Target, a DUF1488 domain-containing protein from Burkholderiales: MKPAAFYDLSSGTIRFWVLVDEQFVGASVRRESLHYRYSPHNTNDDPLQTFQAHTEELEGIVRRRIASGSREPVMLRDHDLMAG

Starting antibody Fv, numbered sequentially along each chain: VH: DVQLQESGPGLVKPSQSLSLTCTVTGYSITSIAAWNWIRQFPGNELEWMGYITFDGFIEYNPSLKSRISITRDTSKNQFFLQLNPVTTEDTATYYCARSGQRGTRKRYWGQGTLVTVSA VL: DIKMTQSPSLMSASPGEKVTMTCSASSSVDEVYWYQQKPRSSPKPWIYLTDNLYSGVPARFSGSGSGTSYSLTISSMEAEDAATYYCQQNTFYPKTFGAGTKLEIK

A model of the two together, with the target as the first chain:
């Protein structure tokens, strides 16, 4: 079963897992990246709620990073979120 | 075993279209990977031309963007390069290649096909 | 575009010598890839993600580096290692290659 995504306070990232070829790939995305992409006007946005609202898109981005030969865990970059 | 094989005309006239096919066997082009075109010029310079991913996402080298098209036919397990129009400066050996390392340390490039652009 | 500069462009080594060649990126990249090419053959993927050898690559090869500065090292040169080596980045598009280092056996 897929581990639940969570906000890691010490790194400031959402940690999450994506199913790729019957195995889970670990990934992360910074809360600032989620904020600027999805909720730039919200001074009280919750990064985990923002992640949960956009899970399909973020998982698709992780799959393309893997298809291009990314190291694991996949740490999403700001320009990964821009090229939808 | 995964194999990639380039095919197409070896001689093309200036101002015409270059069309190449990469036939992939042993792995579905819709499985997680990226499918690249790369060329090597007579002076040995290598240039990445672009790719199409397992889910159909395409990225082109900006230097070629006005002239290049990469497409695929998933029912034939093939992907294609079209470059139009060509000049003699497009003379090169053209390679197709798979990216992606998950679950394996294998690498797959085709053997290459020389395309000469000459009047 | 990220320019990849390889140095030296040409070098020679005797059997048993340690060989080091360098690859510099015009801006910081996450990792580099290395290819070996012999005359009349296609380039062969050699090292991925800076320091991982592809299957079948001899253990005498290694890669290292970070940021803008990367290297390929052969711990003890063998005659079969004579080839041209290319580095590549794929952090930023377009993916770009260096011009190569030609390594000859003395």
């Amino acid at each position: 079963m897929k581990p639940a995504a969570f906000y890691d306070l010490s790194s400031g990232t959402i940690r999450f897992w994506v199913l790729v070829d019957e195995q889970f790939v670990g990934a992360s995305v910074r809360r600032e990246s989620l904020h600027y992409r999805y909720s730039p006007h919200n001074t009280n946005d919750d990064p985990l709620q923002t992640f949960q609202a956009h899970t399909e898109e973020l998982e698709g981005i992780v799959r393309r990073r893997i298809a291009s030969g990314s190291r694991e865990p996949v740490m999403l970059r700001d320009h990964d979120l821009m090229a939808g | 075993d995964v194999q990639l094989q380039e095919s197409g005309p070896g001689l093309v006239k200036p101002s015409q279209s270059l069309s190449l096919t990469c036939t992939v066997t042993g792995y579905s082009i819709t499985s997680i990977a990226a499918w690249n075109w790369i060329r090597q010029f007579p002076g040995n310079e290598l240039e990445w031309m672009g790719y199409i991913t397992f889910d159909g996402f395409i990225e082109y080298n900006p230097s070629l963007k006005s002239r290049i098209s990469i497409t695929r036919d998933t029912s034939k397990n093939q992907f294609f390069l079209q470059l139009n129009p060509v000049t003699t400066e497009d003379t090169a050996t053209y390679y197709c290649a798979r990216s992606g390392q998950r679950g394996t340390r294998k690498r797959y490039w085709g053997q290459g096909t020389l395309v000469t652009v000459s009047a | 575009d990220i320019k990849m500069t390889q140095s030296p462009s040409l070098m020679s080594a005797s059997p048993g010598e340690k060989v080091t060649m360098t690859c510099s990126a015009s801006s910081s990249v996450d990792e580099v890839y290395w290819y070996q090419q012999k005359p009349r053959s296609s380039p062969k993927p050699w090292i991925y993600l800076t320091d991982n050898l592809y299957s079948g690559v001899p253990a005498r090869f290694s890669g290292s580096g970070s940021g803008t500065s990367y290297s390929l090292t052969i711990s003890s040169m063998e005659a079969e290692d004579a080839a041209t080596y290319y580095c590549q980045q794929n952090t930023f598009y377009p993916k770009t290659f260096g011009a190569g280092t030609k390594l000859e056996i003395k």

All structures and changes in binding described here are predicted, not measured.

## Mutant 1: heavy 99, light 31

With glycine in place of heavy Ser99 and aspartate in place of light Glu31, predicted affinity is essentially unchanged, and the starting design remains the reference for comparison. The shorter acid keeps the salt bridge to target Arg71 and also rests against that residue. Heavy Gly99 gives up packing with target Ser68 and only grazes Ala67, while heavy Arg102 loses contact with target Val25.

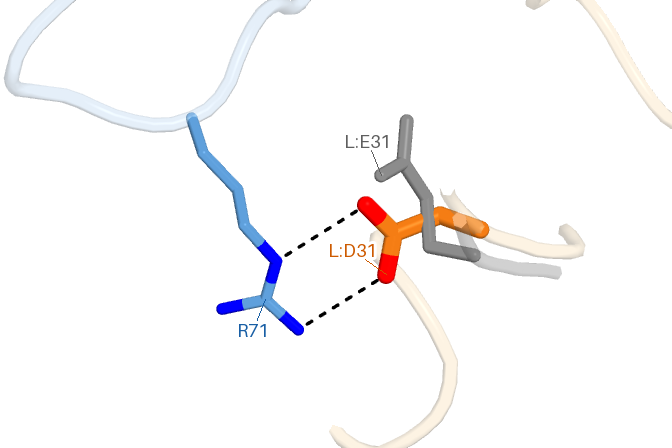
Aspartate in place of light Glu31 beside target Arg71, with the old side chain gray, the new one orange and the target blue. Each close-up shows one of several predicted models, with close polar atoms joined by dashes; some don't hold up in repeat predictions, and the text doesn't count them.

## Mutant 2: heavy 102

Tyrosine in place of heavy Arg102 sharply decreases predicted affinity and is not kept. The arginine forms a salt bridge with target Glu72, hydrogen-bonds to the backbone of target Phe24 and lies against Val25 and Ile66. The mutant cannot be placed reliably on the target, but loss of the positive charge near Glu72 is a plausible cause.

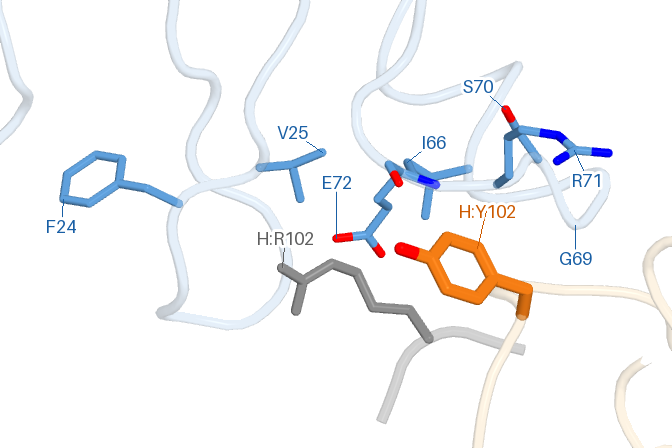
Tyrosine in place of heavy Arg102, overlaid on the reference pose near target Phe24, Val25, Ile66 and Glu72.

## Mutant 3: heavy 99, 101 and 102

The heavy chain receives alanine in place of Ser99, arginine in place of Gln101 and tyrosine in place of Arg102. Predicted affinity stays about level, and the reference stands. Whereas heavy Gln101 has no stable contact, Arg101 takes over the salt bridge to target Glu72 and the packing with Ile66, and hydrogen-bonds to Gln23. Heavy Tyr102 lies against target Gly69, and heavy Arg105 pairs with target Asp21. Heavy residue 99 loses target Ser68, and light Phe92 loses target His79. The relocated arginine probably offsets the cost of the tyrosine.

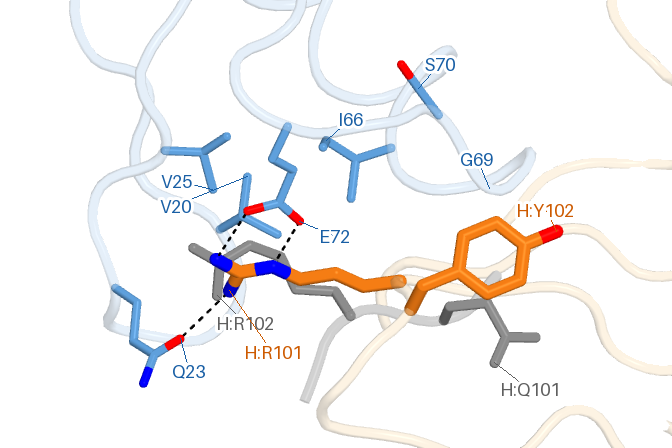
Arginine in place of heavy Gln101 and tyrosine in place of heavy Arg102, with target Gln23, Ile66, Gly69 and Glu72.

## Mutant 4: heavy 57, light 31 and 49

A mutant with lysine in place of heavy Phe57, asparagine in place of light Glu31 and methionine in place of light Leu49 is predicted to bind far more weakly and is discarded. Its binding geometry is uncertain. In the reference, heavy Phe57 contacts target Arg64, and both light residues engage target Arg71. Adding positive charge and removing negative charge near these arginines may be unfavorable, although no single replacement can be blamed.

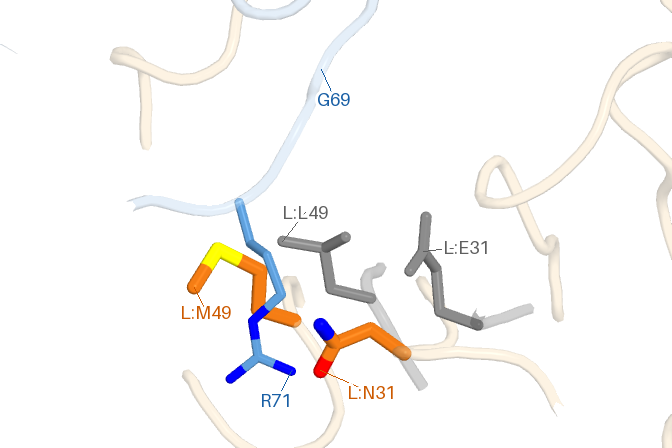
Asparagine in place of light Glu31 and methionine in place of light Leu49, with target Gly69 and Arg71.

## Mutant 5: heavy 33

Predicted affinity decreases with glycine in place of heavy Ala33, so alanine stays. Either residue only brushes target Ala67, and the contact that disappears lies elsewhere, between light Phe92 and target His79. Glycine may loosen the loop, but the local contacts do not explain the result.

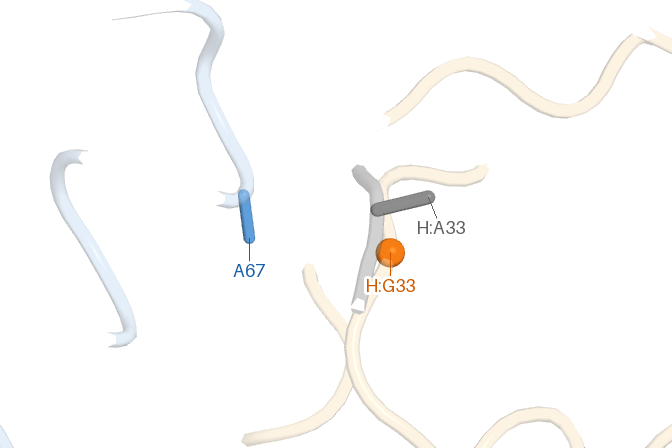
Glycine in place of heavy Ala33, next to target Ala67.

## Mutant 6: light 30

Leucine in place of light Asp30 causes a large decrease in predicted affinity and is dropped. The aspartate forms a salt bridge with target Arg77, which a hydrocarbon side chain cannot do. That loss is a likely explanation, though no dependable model of the complex emerges.

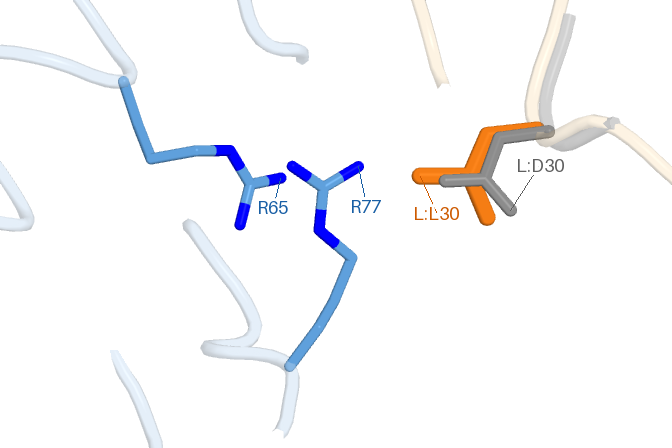
Leucine in place of light Asp30, superposed on the reference pose with target Arg65 and Arg77.

## Mutant 7: heavy 54

With leucine in place of heavy Phe54, the Fv is predicted to bind much more weakly, and phenylalanine is retained. The ring lies against Arg63, Arg64 and Ala67 on a target helix. The mutant's orientation is unresolved, but a smaller, branched side chain presumably covers this surface less well than a flat ring.

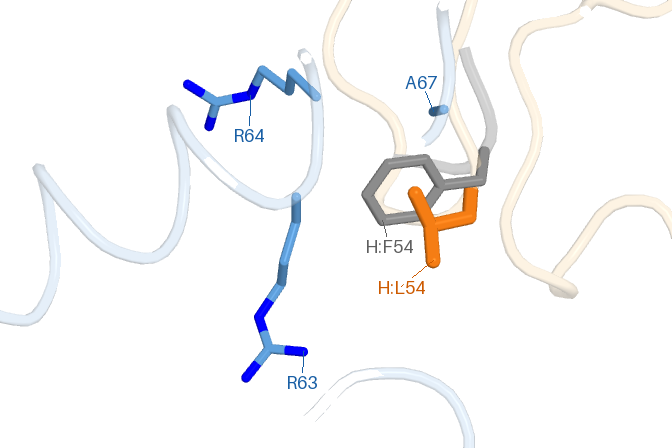
Leucine in place of heavy Phe54, with target Arg63, Arg64 and Ala67.

## Mutant 8: heavy 57, light 31

Threonine in place of heavy Phe57, together with lysine in place of light Glu31, greatly decreases predicted affinity. Neither is kept, and the complex cannot be modelled with confidence. Threonine removes the ring that contacts target Arg64, while lysine reverses the charge facing target Arg71. Either or both could be responsible.

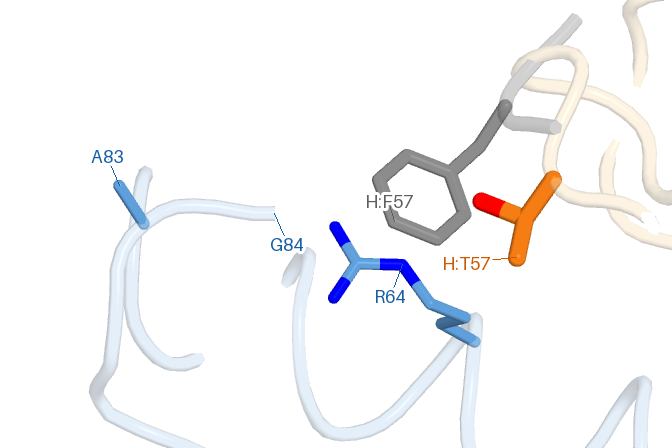
Threonine in place of heavy Phe57, with target Arg64, Ala83 and Gly84.

## Mutant 9: heavy 54

Tyrosine in place of heavy Phe54 gives a mutant predicted to bind more weakly, leaving the reference unchanged. The ring still meets target Ala67 but no longer lies against Arg63 or Arg64. The added hydroxyl, which needs both room and a polar partner, may shift the ring away from these arginines.

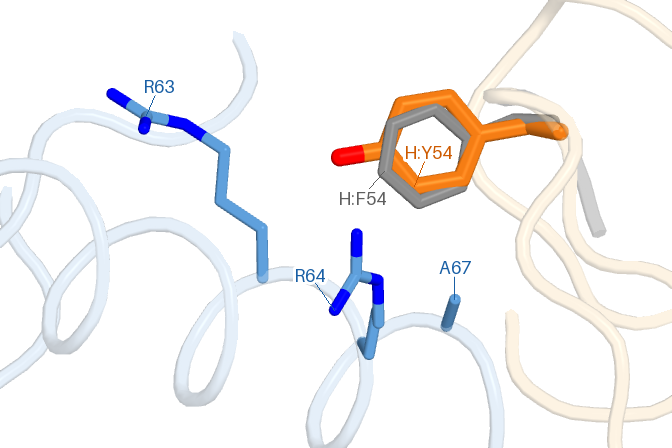
Tyrosine in place of heavy Phe54, with target Arg63, Arg64 and Ala67.

## Mutant 10: heavy 102

Lysine in place of heavy Arg102 decreases predicted affinity and is not adopted. Although still positive, lysine holds no persistent contact with the target. Elsewhere, heavy Phe57 gains packing with target Gly84 and light Glu31 with target Arg71, while light Phe92 loses target His79. Charge alone seems insufficient here, perhaps because arginine's flat guanidinium group combines it with packing and hydrogen bonding.

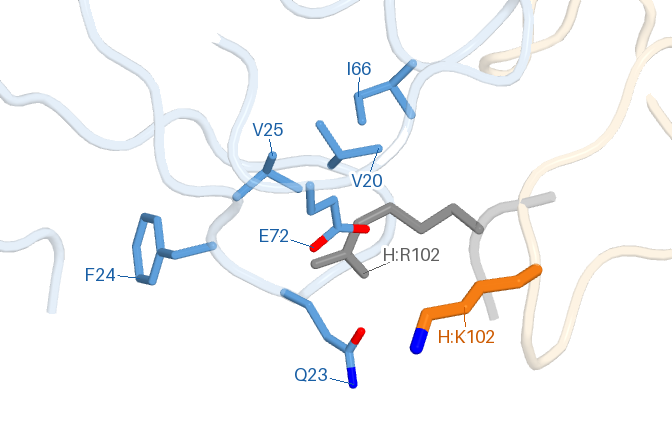
Lysine in place of heavy Arg102, near target Phe24, Val25, Ile66 and Glu72.

## Mutant 11: heavy 102

With serine in place of heavy Arg102, predicted affinity decreases steeply, and the reference stands. The short side chain makes no lasting contact. Heavy Gln101 gains packing and a backbone hydrogen bond with target Ile66, and light Tyr93 hydrogen-bonds to target Ser68. These gains apparently cannot make up for the missing arginine at target Glu72.

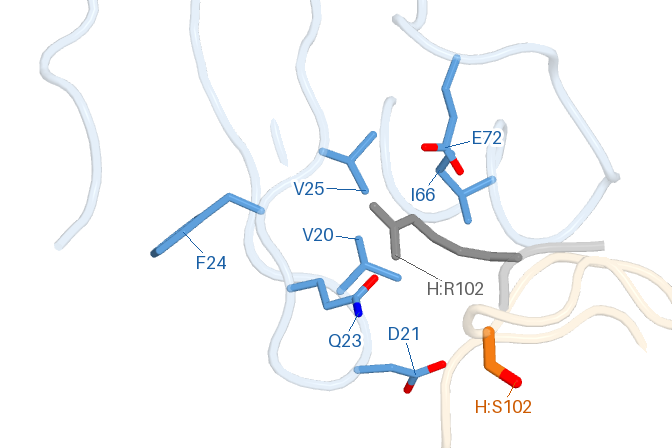
Serine in place of heavy Arg102, near target Phe24, Val25, Ile66 and Glu72.

## Mutant 12: heavy 32 and 101

Leucine in place of heavy Ile32 and arginine in place of heavy Gln101 together increase predicted affinity, and this mutant becomes the reference. Heavy Arg101 forms salt bridges with target Asp21 and Glu72 and rests on Ile66, while heavy Arg102 withdraws from target Val25 and Ile66. Heavy Leu32 keeps target Ala67 but lacks isoleucine's contacts with Val20 and Arg63. Target His79 exchanges light Phe92 for light Tyr93 and a hydrogen bond with heavy Glu59, and heavy Phe57 reaches target Gly84. The new salt bridges could explain the gain, but neither replacement is tested alone.

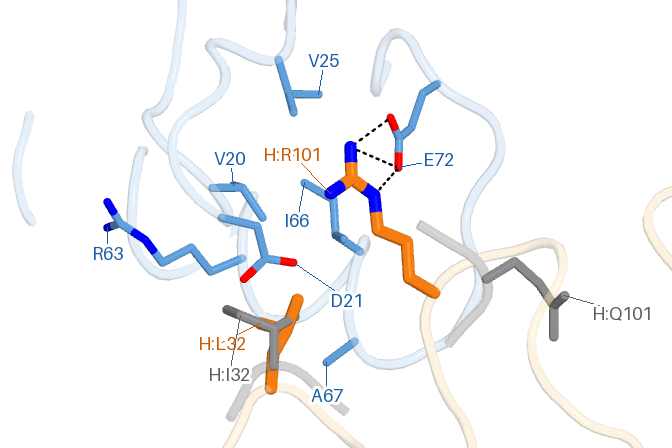
Leucine in place of heavy Ile32 and arginine in place of heavy Gln101, with target Asp21, Ile66, Ala67 and Glu72.

## Mutant 13: heavy 54 and 59, light 31

This mutant carries tryptophan in place of heavy Phe54, aspartate in place of heavy Glu59 and methionine in place of light Glu31. It is predicted to bind far more weakly and is set aside. Without a trustworthy structure, the causes remain conjectural: tryptophan may crowd the target helix, aspartate may fall short of target His79, and methionine cannot form the salt bridge to target Arg71.

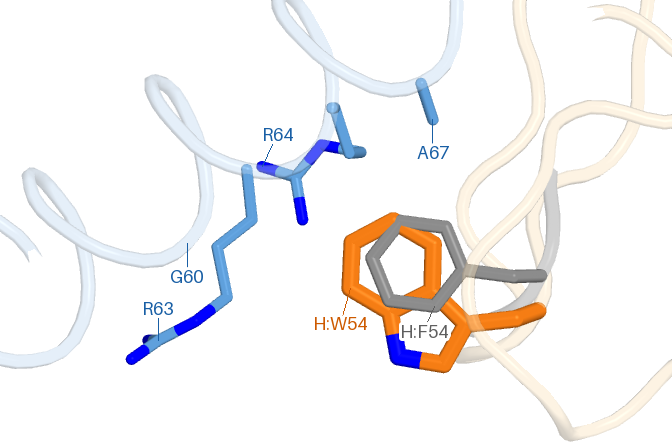
Tryptophan in place of heavy Phe54, with target Gly60, Arg63, Arg64 and Ala67.

## Mutant 14: heavy 51, 99 and 102

With arginine in place of Tyr51, alanine in place of Ser99 and tyrosine in place of Arg102, all in the heavy chain, the Fv is predicted to bind more tightly. All three enter the reference. Heavy Arg102, by now only resting against target Glu72, gives way to a tyrosine that covers target Gly69 and Ser70 and hydrogen-bonds to the Gly69 backbone. Like their predecessors, heavy Ala99 contacts target Ser68 and heavy Arg51 merely skims it. Heavy Ala34, Thr53 and Glu59 gain packing with target Ser68, Arg64 and His79, respectively.

The individual contributions are not separated. As in mutant 3, however, tyrosine appears acceptable once heavy Arg101 supplies the charge at target Glu72.

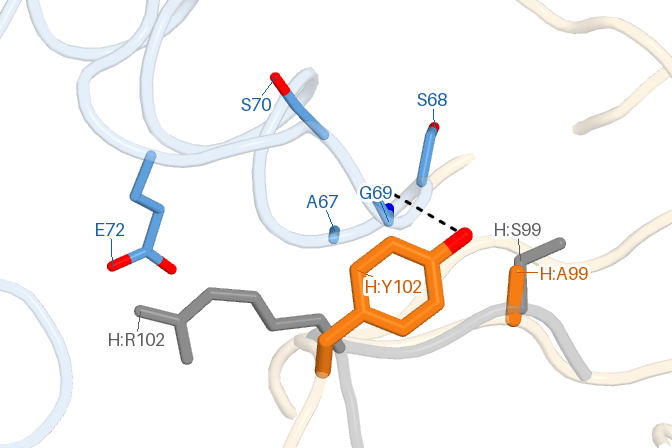
Alanine in place of heavy Ser99 and tyrosine in place of heavy Arg102, with target Ser68, Gly69, Ser70 and Glu72.

## Mutant 15: light 33

Leucine in place of light Tyr33 increases predicted affinity and joins the reference. The tyrosine makes only glancing contact with target Gly69, and leucine has no stable contact, so the effect is probably indirect. Light Asn90 now hydrogen-bonds to the backbone of target Ser68 and Gly69, giving up a backbone hydrogen bond to target Arg77, and light Asp30 gains one to target Arg71. The smaller side chain may let its neighbors settle closer to this target loop.

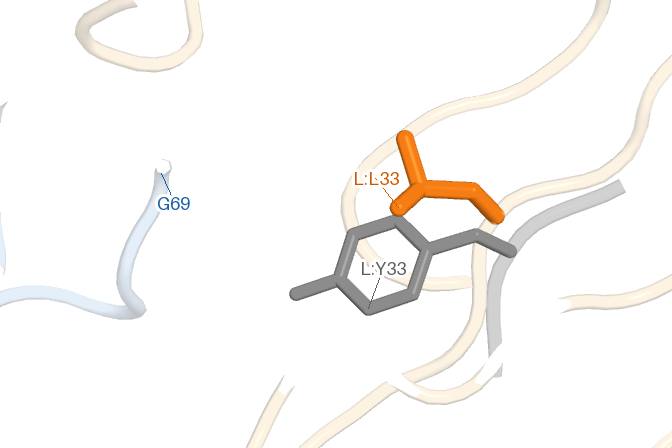
Leucine in place of light Tyr33, with target Gly69.

## Mutant 16: light 49

With histidine in place of light Leu49, predicted affinity decreases, and leucine is retained. Histidine preserves packing with target Arg71 and adds hydrogen bonds to Gly69 and Arg71, while light Thr91 and Phe92 engage target His79. However, heavy Ala34 loses its backbone hydrogen bond with target Ala67 and its packing with Ser68, and heavy Glu59 loses its hydrogen bond to target His79. The light-chain gains seem to come at a greater cost to the heavy chain.

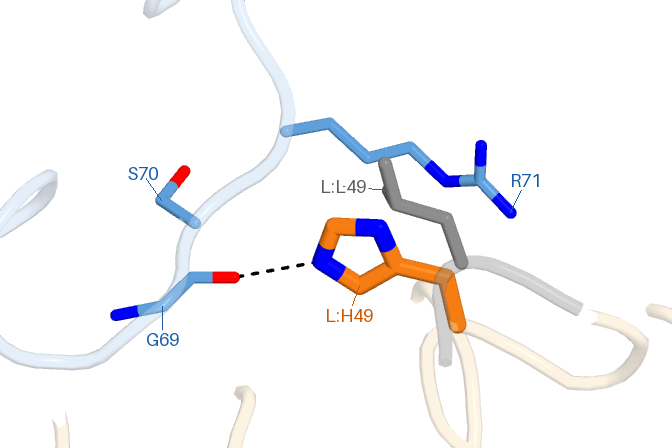
Histidine in place of light Leu49, with target Gly69, Ser70 and Arg71.

## Final design and target preferences

Mutant 15 is the best design and is predicted to bind far more tightly than the starting Fv, with a confidently modelled interface. It carries heavy Leu32, Arg51, Ala99, Arg101 and Tyr102, and light Leu33.

Final sequence: VH: DVQLQESGPGLVKPSQSLSLTCTVTGYSITSLAAWNWIRQFPGNELEWMGRITFDGFIEYNPSLKSRISITRDTSKNQFFLQLNPVTTEDTATYYCARAGRYGTRKRYWGQGTLVTVSA VL: DIKMTQSPSLMSASPGEKVTMTCSASSSVDEVLWYQQKPRSSPKPWIYLTDNLYSGVPARFSGSGSGTSYSLTISSMEAEDAATYYCQQNTFYPKTFGAGTKLEIK

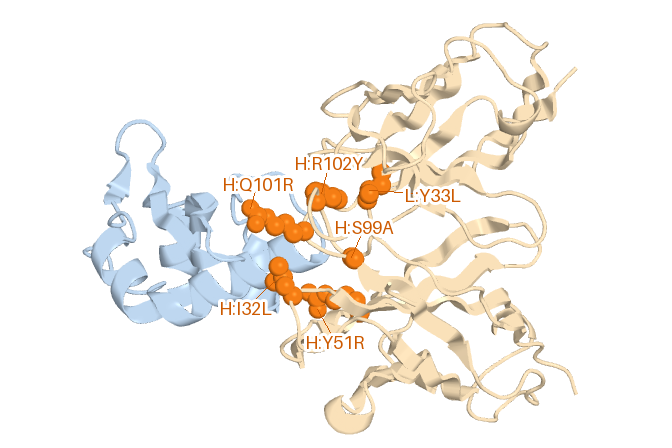
The final complex, with the target pale blue, the Fv pale orange and the side chains that differ from the start as orange spheres.

The predictions favor a binder that grips the target helix and loop from Arg63 to Glu72. On the helix, they favor phenylalanine at heavy 54, with heavy Asp55 and Phe57 offering an acid and a ring to target Arg64, and the backbones of heavy Ala34 and Gly100 bonding to target Ala67. Target Glu72 calls for an arginine, which from heavy 101 also reaches target Asp21 and leaves heavy 102 free for a tyrosine over target Gly69 and Ser70. In the light chain, leucine is favored at 49, against target Arg71, and at 33, where it may help light Asn90 reach the target backbone. Heavy Glu59 and light Tyr93 hold target His79.

The predictions disfavor leaving target Glu72 without an arginine, and placing leucine or tyrosine at heavy 54, glycine at heavy 33 or leucine at light 30. Keeping an acid at light 31 and the ring at heavy 57 also looks prudent, though that evidence comes only from combined replacements. Added hydrogen bonds, such as those of light His49, are not expected to help if the heavy chain loses its own.